# Substitutions in a minibinder against a Bacillaceae IclR family transcriptional regulator

Target, an IclR family transcriptional regulator from Bacillaceae (possibly a single domain of it): MLTHIGRKNPAYCTSSGKVMLAFHDGNLLEEVIQNGLQPFAKNTITNPDELRAAINKVKAQGYAVSTEELTEGTRSIAAPIRDYTGKVVSAINIVGPLQRLPDYKIPSMARILVDAAKEASERLGYDARFFR

Starting binder, 93 residues: HLDRRFTVQVGDLTVDVHIFRDEDTGDPVVRQRIESGGRRLNAQIISPQDIEDLLRLFLVFLAILPRFADAKWDELGDNLDDNIVTIIQFPPN

Predicted complex (target, then binder):
Amino acid sequence: MLTHIGRKNPAYCTSSGKVMLAFHDGNLLEEVIQNGLQPFAKNTITNPDELRAAINKVKAQGYAVSTEELTEGTRSIAAPIRDYTGKVVSAINIVGPLQRLPDYKIPSMARILVDAAKEASERLGYDARFFR
Amino acid sequence: HLDRRFTVQVGDLTVDVHIFRDEDTGDPVVRQRIESGGRRLNAQIISPQDIEDLLRLFLVFLAILPRFADAKWDELGDNLDDNIVTIIQFPPN
Repeated sequence: MLTHIGRKNPAYCTSSGKVMLAFHDGNLLEEVIQNGLQPFAKNTITNPDELRAAINKVKAQGYAVSTEELTEGTRSIAAPIRDYTGKVVSAINIVGPLQRLPDYKIPSMARILVDAAKEASERLGYDARFFR
Repeated sequence: HLDRRFTVQVGDLTVDVHIFRDEDTGDPVVRQRIESGGRRLNAQIISPQDIEDLLRLFLVFLAILPRFADAKWDELGDNLDDNIVTIIQFPPN
């Protein structure tokens, strides 16, 4: 583990880690599964097929959510940031207690992060019109 | 040795900045406390690469900060000290 993601927090348990597994390095998902999916909290995903399905959902919707998967009472939301090559190179997230990130606010908070990520990507030279 | 503290004004936002290396990972980090009229937001930027990459992401974050802060404060209201916004750079592969 040479990054903050995966060194302090397992990648499959955090929203930023799920963005990384979904967008930055797809081979890492299978390596993480092979190493074993240890439980950390009541909602930790410990079944490989469930993790694959969760990562596929992140790919489809364009953001990740982690709810009490590493730490009880904690939630996070993350969105991918792209550079001029079109590749995902980083993530922006918000993490906090559930009372600050309740279920009914998740759709609007996800939109805020996705929009911020799009603006950050544009400032890194990303132009979506030129990619697929 | 990396330990720098300063304040930046971005419009009506006061951004207190601390740049350091994480003791556990050695990664360069920018930690920020953003304030406007009693409203607060905590943020950080983490890059496992060099300081130049960290500072580039820091400048990008400062550029988007006014819209992001306004949208977030509208959603969550005043005083968001319990929340942390992070930009984290993935390692190259």

All structures and outcomes here came from computational prediction, and none was measured in an experiment.

## W73F

W73F, in the binder's first helix, made the modelled interaction stronger than in the starting design. Neither the tryptophan nor the smaller phenylalanine kept a steady contact with the target. Elsewhere, binder Leu76 began to pack against target Leu101 and binder Asp82 against target Arg100, while binder Lys72 lost its contact with target Met109. The benefit may have been indirect, with the smaller ring letting the helix and the following loop settle differently. This variant became the baseline.

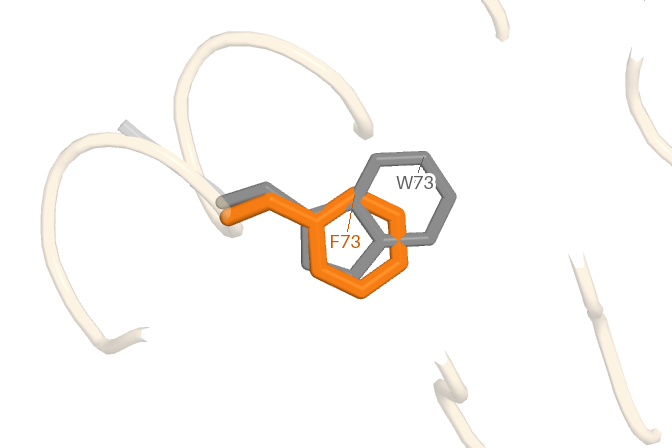
W73F, with the old side chain in gray and the new one in orange; target residues, blue in these close-ups, are too distant to appear here. In every panel, a dashed line is a polar contact in that particular model; the discussion ignores those that don't recur across predictions.

## Q89G

With Q89G, in the binder's fifth strand, the modelled interaction stayed about the same. Gln89 had hydrogen-bonded to the backbone of target Val89, whereas glycine only grazed target Val89 and Ser90. Binder Ile87 gained packing against target Ile81, and binder Ile88 lost it against target Ile5. The glutamine's hydrogen bond appeared dispensable, and the substitution was not kept.

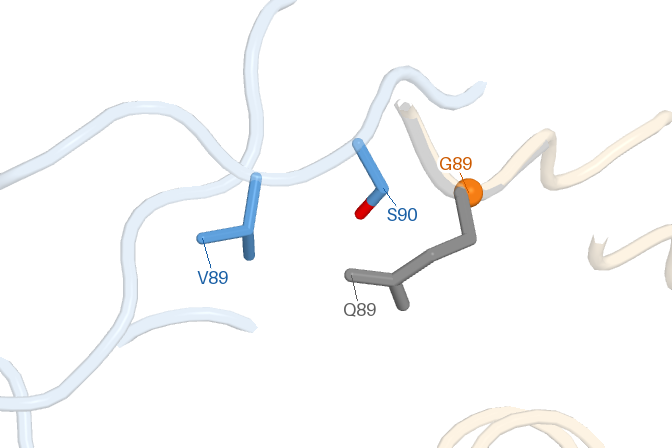
Q89G beside target Val89 and Ser90.

## I64Y

The modelled interaction became far weaker with I64Y. Ile64, in the binder's first helix, had rested against Ala116, Glu119 and Ala120 on a target helix. With tyrosine, no reliable binding arrangement was predicted, so there were no new contacts to inspect. Alanines leave a shallow surface that lets helices approach closely, and a long aromatic side chain probably did not fit there. The baseline kept Ile64.

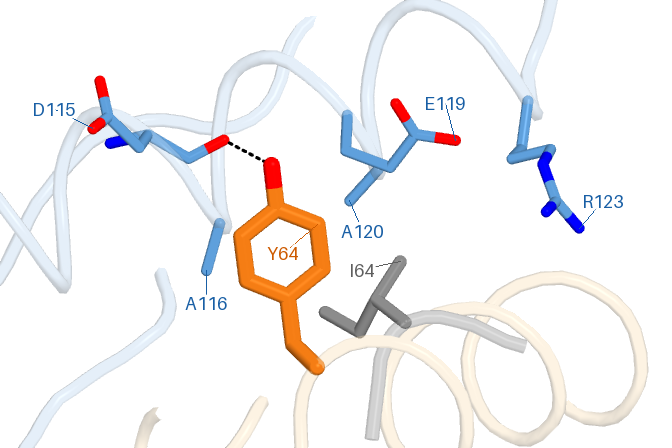
I64Y with target Asp115, Ala116, Glu119, Ala120 and Arg123.

## V60P

V60P, about a turn earlier in the same binder helix, greatly weakened the modelled interaction. Val60 had packed against target Ala120, Arg123 and Leu124, and the proline variant could not be placed on the target with confidence. Proline lacks the backbone amide hydrogen that a helix uses for bonding, so it may have distorted the helix as well as removing a well-fitting side chain. Valine stayed.

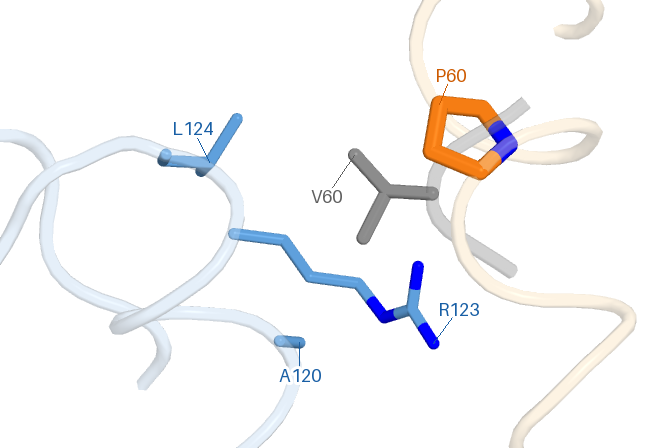
V60P facing target Ala120, Arg123 and Leu124.

## I84E

I84E, in the binder's fifth strand, left the modelled interaction essentially unchanged. Both isoleucine and glutamate made a backbone-to-backbone hydrogen bond with target Val95, although binder Asp82 stopped packing against target Arg100. Strands pair through their main chains, which probably explains why a charged residue could stand in for a hydrophobic one. The substitution was not carried forward.

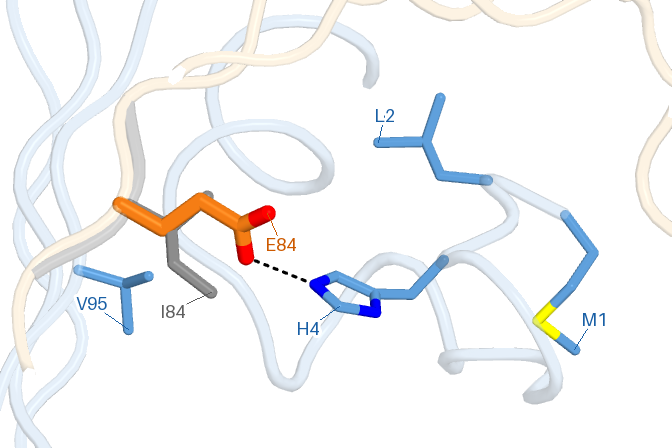
I84E with target Met1, Leu2, His4 and Val95.

## R67L

A much weaker modelled interaction followed R67L, in the binder's first helix. Arg67 had formed a salt bridge with target Glu119, and leucine merely packed against that residue. The variant also lost the packing of binder Leu76 on target Leu101 and of binder Asp82 on target Arg100, along with the hydrogen bond from binder Gln89 to target Val89. These scattered losses suggested a wider shift in the fit, but did not establish why the drop was so large. Arginine was retained.

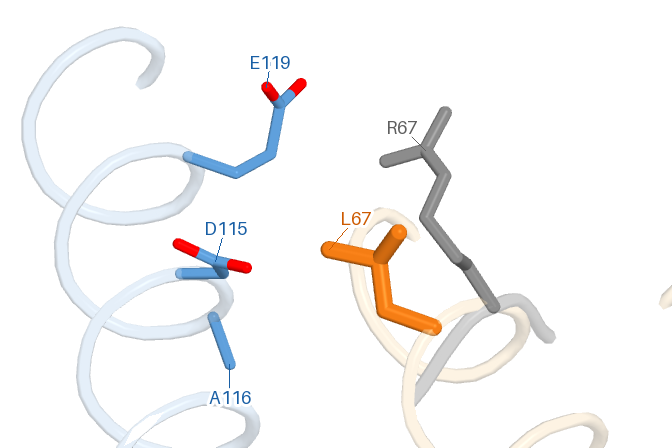
R67L near target Asp115, Ala116 and Glu119.

## K72V

K72V, also in the binder's first helix, strengthened the modelled interaction. Lys72 had packed against target Ile94, while the shorter valine only brushed target Ile94 and Ile112. In a nearby binder loop, Asn83 gained hydrogen bonds to the backbone of target Val95 and to target Arg100, while binder Asp82 lost its packing against that arginine.

Removing a long, charged side chain from beside a hydrophobic patch may have allowed the loop to seat better, since the valine itself offered little direct contact. W73F+K72V became the baseline.

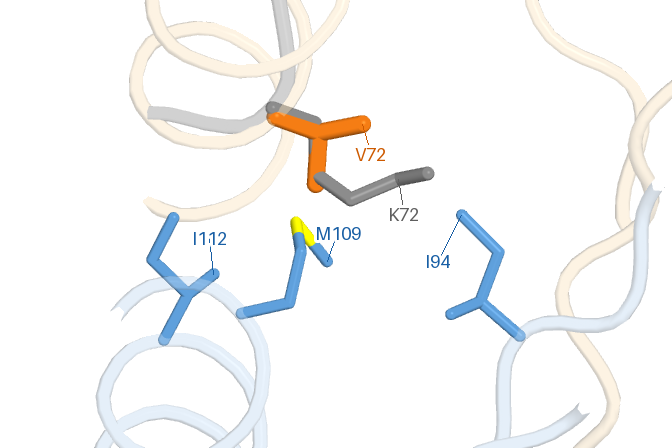
K72V beside target Ile94, Met109 and Ile112.

## R67P

On the new baseline, R67P made little difference to the modelled interaction. The salt bridge to target Glu119 disappeared, and proline made no lasting contact with the target. That bridge was therefore not essential in this background, which cautioned against blaming its loss alone for the R67L result. The contacts did not explain why a helix-disrupting residue was tolerated here. The baseline was unchanged.

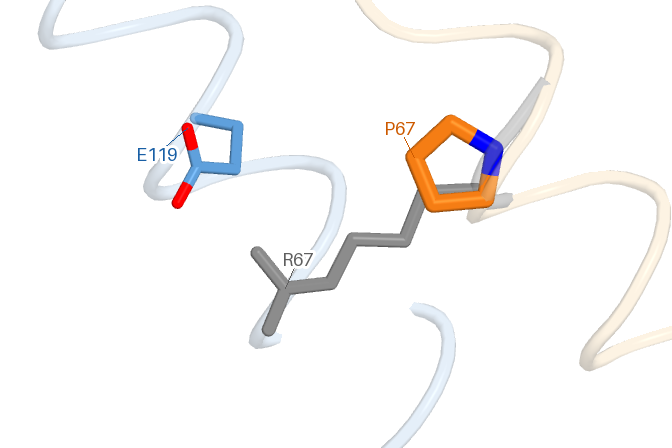
R67P opposite target Glu119.

## I87L

The modelled interaction held steady with I87L, in the binder's fifth strand. Leucine preserved the packing against target Ile92 and also reached target Ile81, while binder Ile88 gained a hydrogen bond from its backbone to target Ser90. This hydrophobic patch seemed to accept either isomer, but the added contacts brought no clear advantage, and Ile87 stayed.

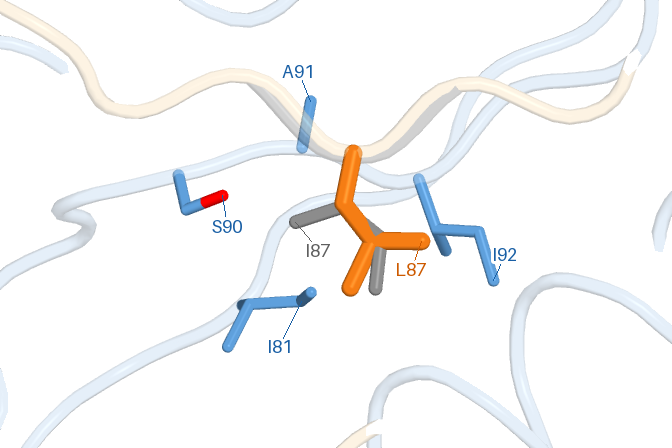
I87L with target Ile81, Ser90, Ala91 and Ile92.

## L57I

L57I, in the binder's first helix, neither strengthened nor weakened the modelled interaction appreciably. Leu57 had made only glancing contact with target Ser90 and Leu124. Isoleucine packed against that target leucine, while binder Gln89 lost its hydrogen bond to the backbone of target Val89. The small gain and loss may have offset each other, or neither may have mattered much. The substitution was set aside.

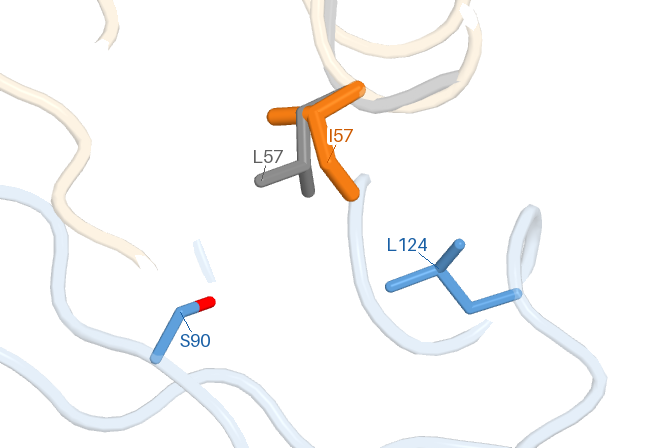
L57I near target Ser90 and Leu124.

## R67E

Reversing a charge on the binder helix with R67E gave a modelled interaction of about the same strength. In place of the salt bridge, glutamate put a negative charge close to target Glu119. Water may have screened the expected repulsion. Together with R67P, this suggested that the charge pair contributed little on this baseline, and it left the large R67L penalty, seen before K72V, unexplained. Arg67 remained.

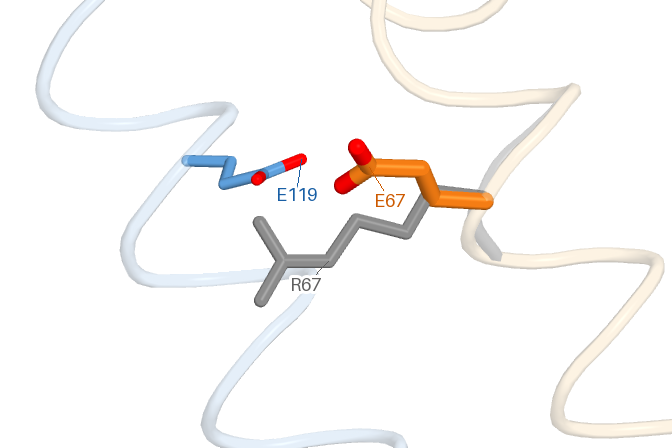
R67E opposite target Glu119.

## T86D

No clear change in the modelled interaction came from T86D, in the binder's fifth strand. Aspartate kept the backbone-to-backbone hydrogen bond with target Asn93, but exchanged a further hydrogen bond to that residue for packing. Binder Ile84 gained packing on target Val95, and binder Asn83 lost it on target Ile94. As with I84E, the preserved strand pairing probably mattered more than the side chain. The variant was not adopted.

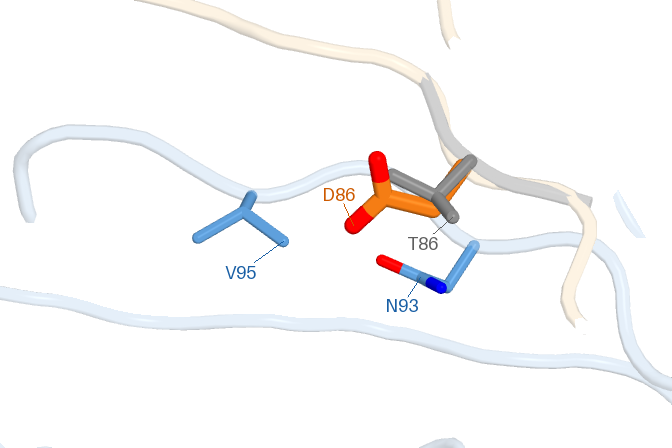
T86D alongside target Asn93 and Val95.

## Q89Y

Q89Y produced a modelled interaction comparable to the baseline's. Tyrosine packed against target Val89 instead of hydrogen-bonding to its backbone, and the backbone of binder Ile88 gained a hydrogen bond to target Ser90. Since both glycine and a large aromatic ring had been tolerated, this strand position appeared to have spare room and little side-chain preference. Glutamine was kept.

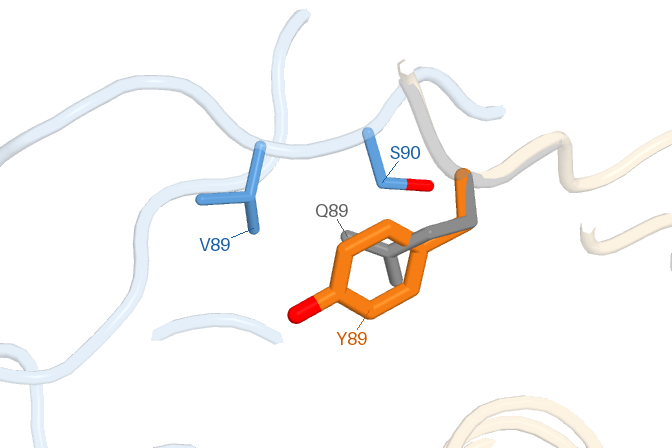
Q89Y beside target Val89 and Ser90.

## I84M

With I84M, the strength of the modelled interaction hardly moved. Methionine made the same main-chain hydrogen bond with target Val95 that isoleucine and glutamate had made. Branched, acidic and flexible side chains all fared alike, supporting the inference that this binder position worked mainly through its backbone. The baseline stayed as it was.

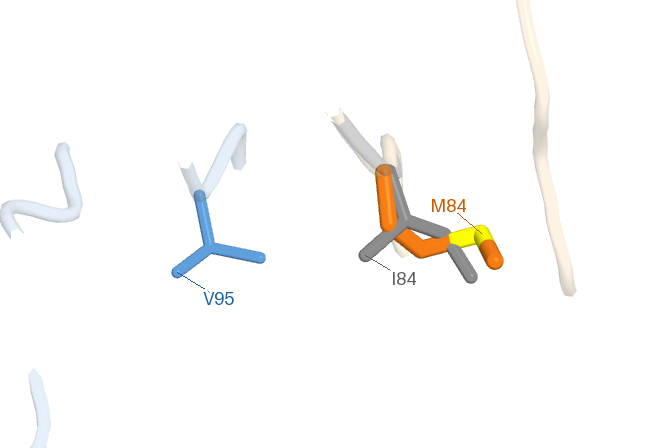
I84M next to target Val95.

## A63G

A63G, in the binder's first helix, had no appreciable effect on the modelled interaction. Ala63 had packed against target Arg123, and glycine instead hydrogen-bonded to it through the backbone. The flexible arginine may simply have adapted to the missing methyl group. The substitution was not retained.

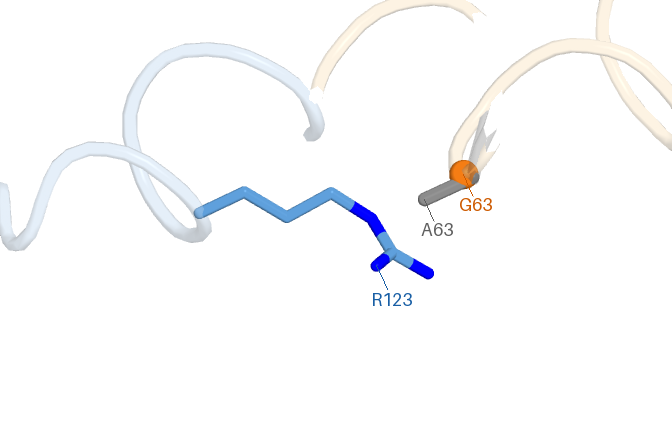
A63G facing target Arg123.

## D22E

The modelled interaction was about as strong with D22E, in the binder's second strand, as without it. Both acids formed a salt bridge with target Lys8, whose flexible side chain could plausibly accommodate the extra length. Because the charge was conserved, this variant did not show whether the bridge was needed. Asp22 stayed.

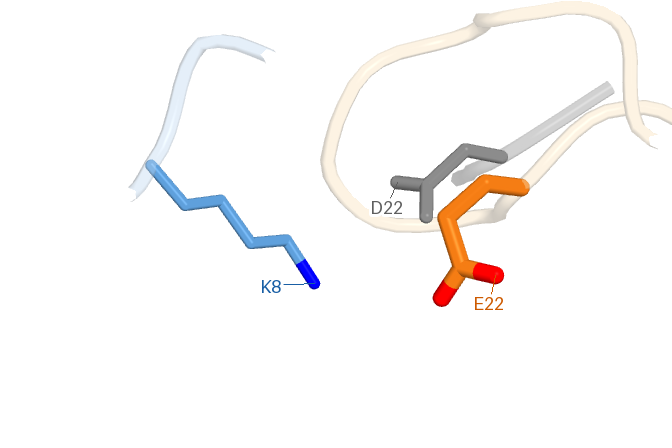
D22E with target Lys8.

## A63K

A63K left the modelled interaction at roughly the baseline level. Lysine packed against target Arg123, as alanine had, but also brought a positive charge close to it. Both long side chains may have been able to turn their charges toward water. With glycine also tolerated, this binder helix position looked permissive. The substitution was not carried forward.

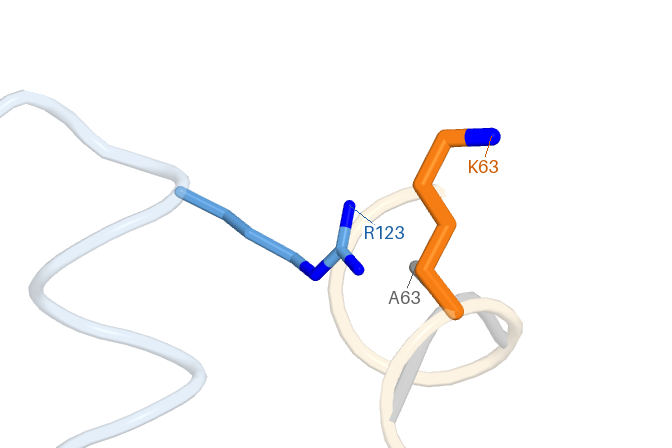
A63K facing target Arg123.

## W73F+K72V

The best design overall carried W73F+K72V. Its modelled interaction was far stronger than that of the starting design, and its interface was predicted with confidence.

Final binder: HLDRRFTVQVGDLTVDVHIFRDEDTGDPVVRQRIESGGRRLNAQIISPQDIEDLLRLFLVFLAILPRFADAVFDELGDNLDDNIVTIIQFPPN

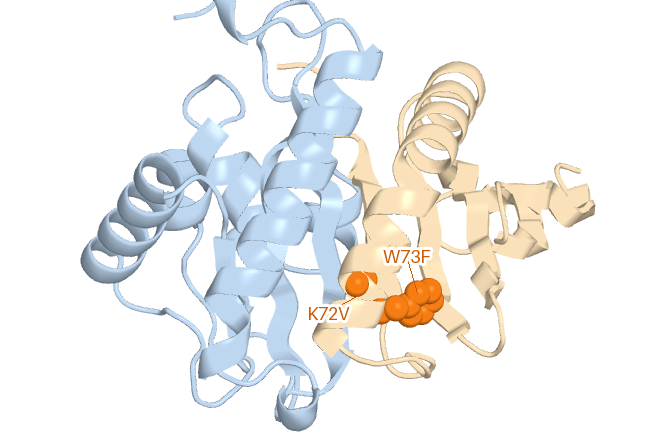
The final complex, with the target in pale blue, the binder in pale orange and the side chains changed by W73F+K72V as orange spheres.

## What the predictions favor for this target

The predictions favored a binder helix lying closely against the target helix that runs through Ile112, Ala116, Ala120 and Leu124. Compact hydrophobic side chains suited binder positions 60 and 64, where proline and tyrosine, respectively, should be avoided. Binder Phe68 covered target Ile92, Ile112, Leu113 and Ala116, though it was never varied. The gains came from smaller hydrophobic residues at binder positions 72 and 73, apparently by helping the neighboring helix end and loop meet target Val95, Arg100 and Leu101.

The models also paired a binder strand with target Ala91, Asn93 and Val95. Binder positions 84, 86 and 89 tolerated the side chains tried, while hydrophobic residues at 85 and 87 packed against target Ile92. Just beyond that strand, binder Phe90 nestled among target Ile5, Val19, Met20 and Val88. It too was untested, but its contacts argued for keeping a large hydrophobic group there.

Binder Asp22, Asp27 and Asp82 complemented target Lys8, Arg7 and Arg100, respectively, although the need for those charges was not tested. Charge mattered little at binder positions 63 and 67 on the final baseline, but leucine at 67 is best avoided given its large, unexplained penalty. Overall, the predictions favored preserving the close helix fit and the strand pairing over adding contacts at tolerant positions.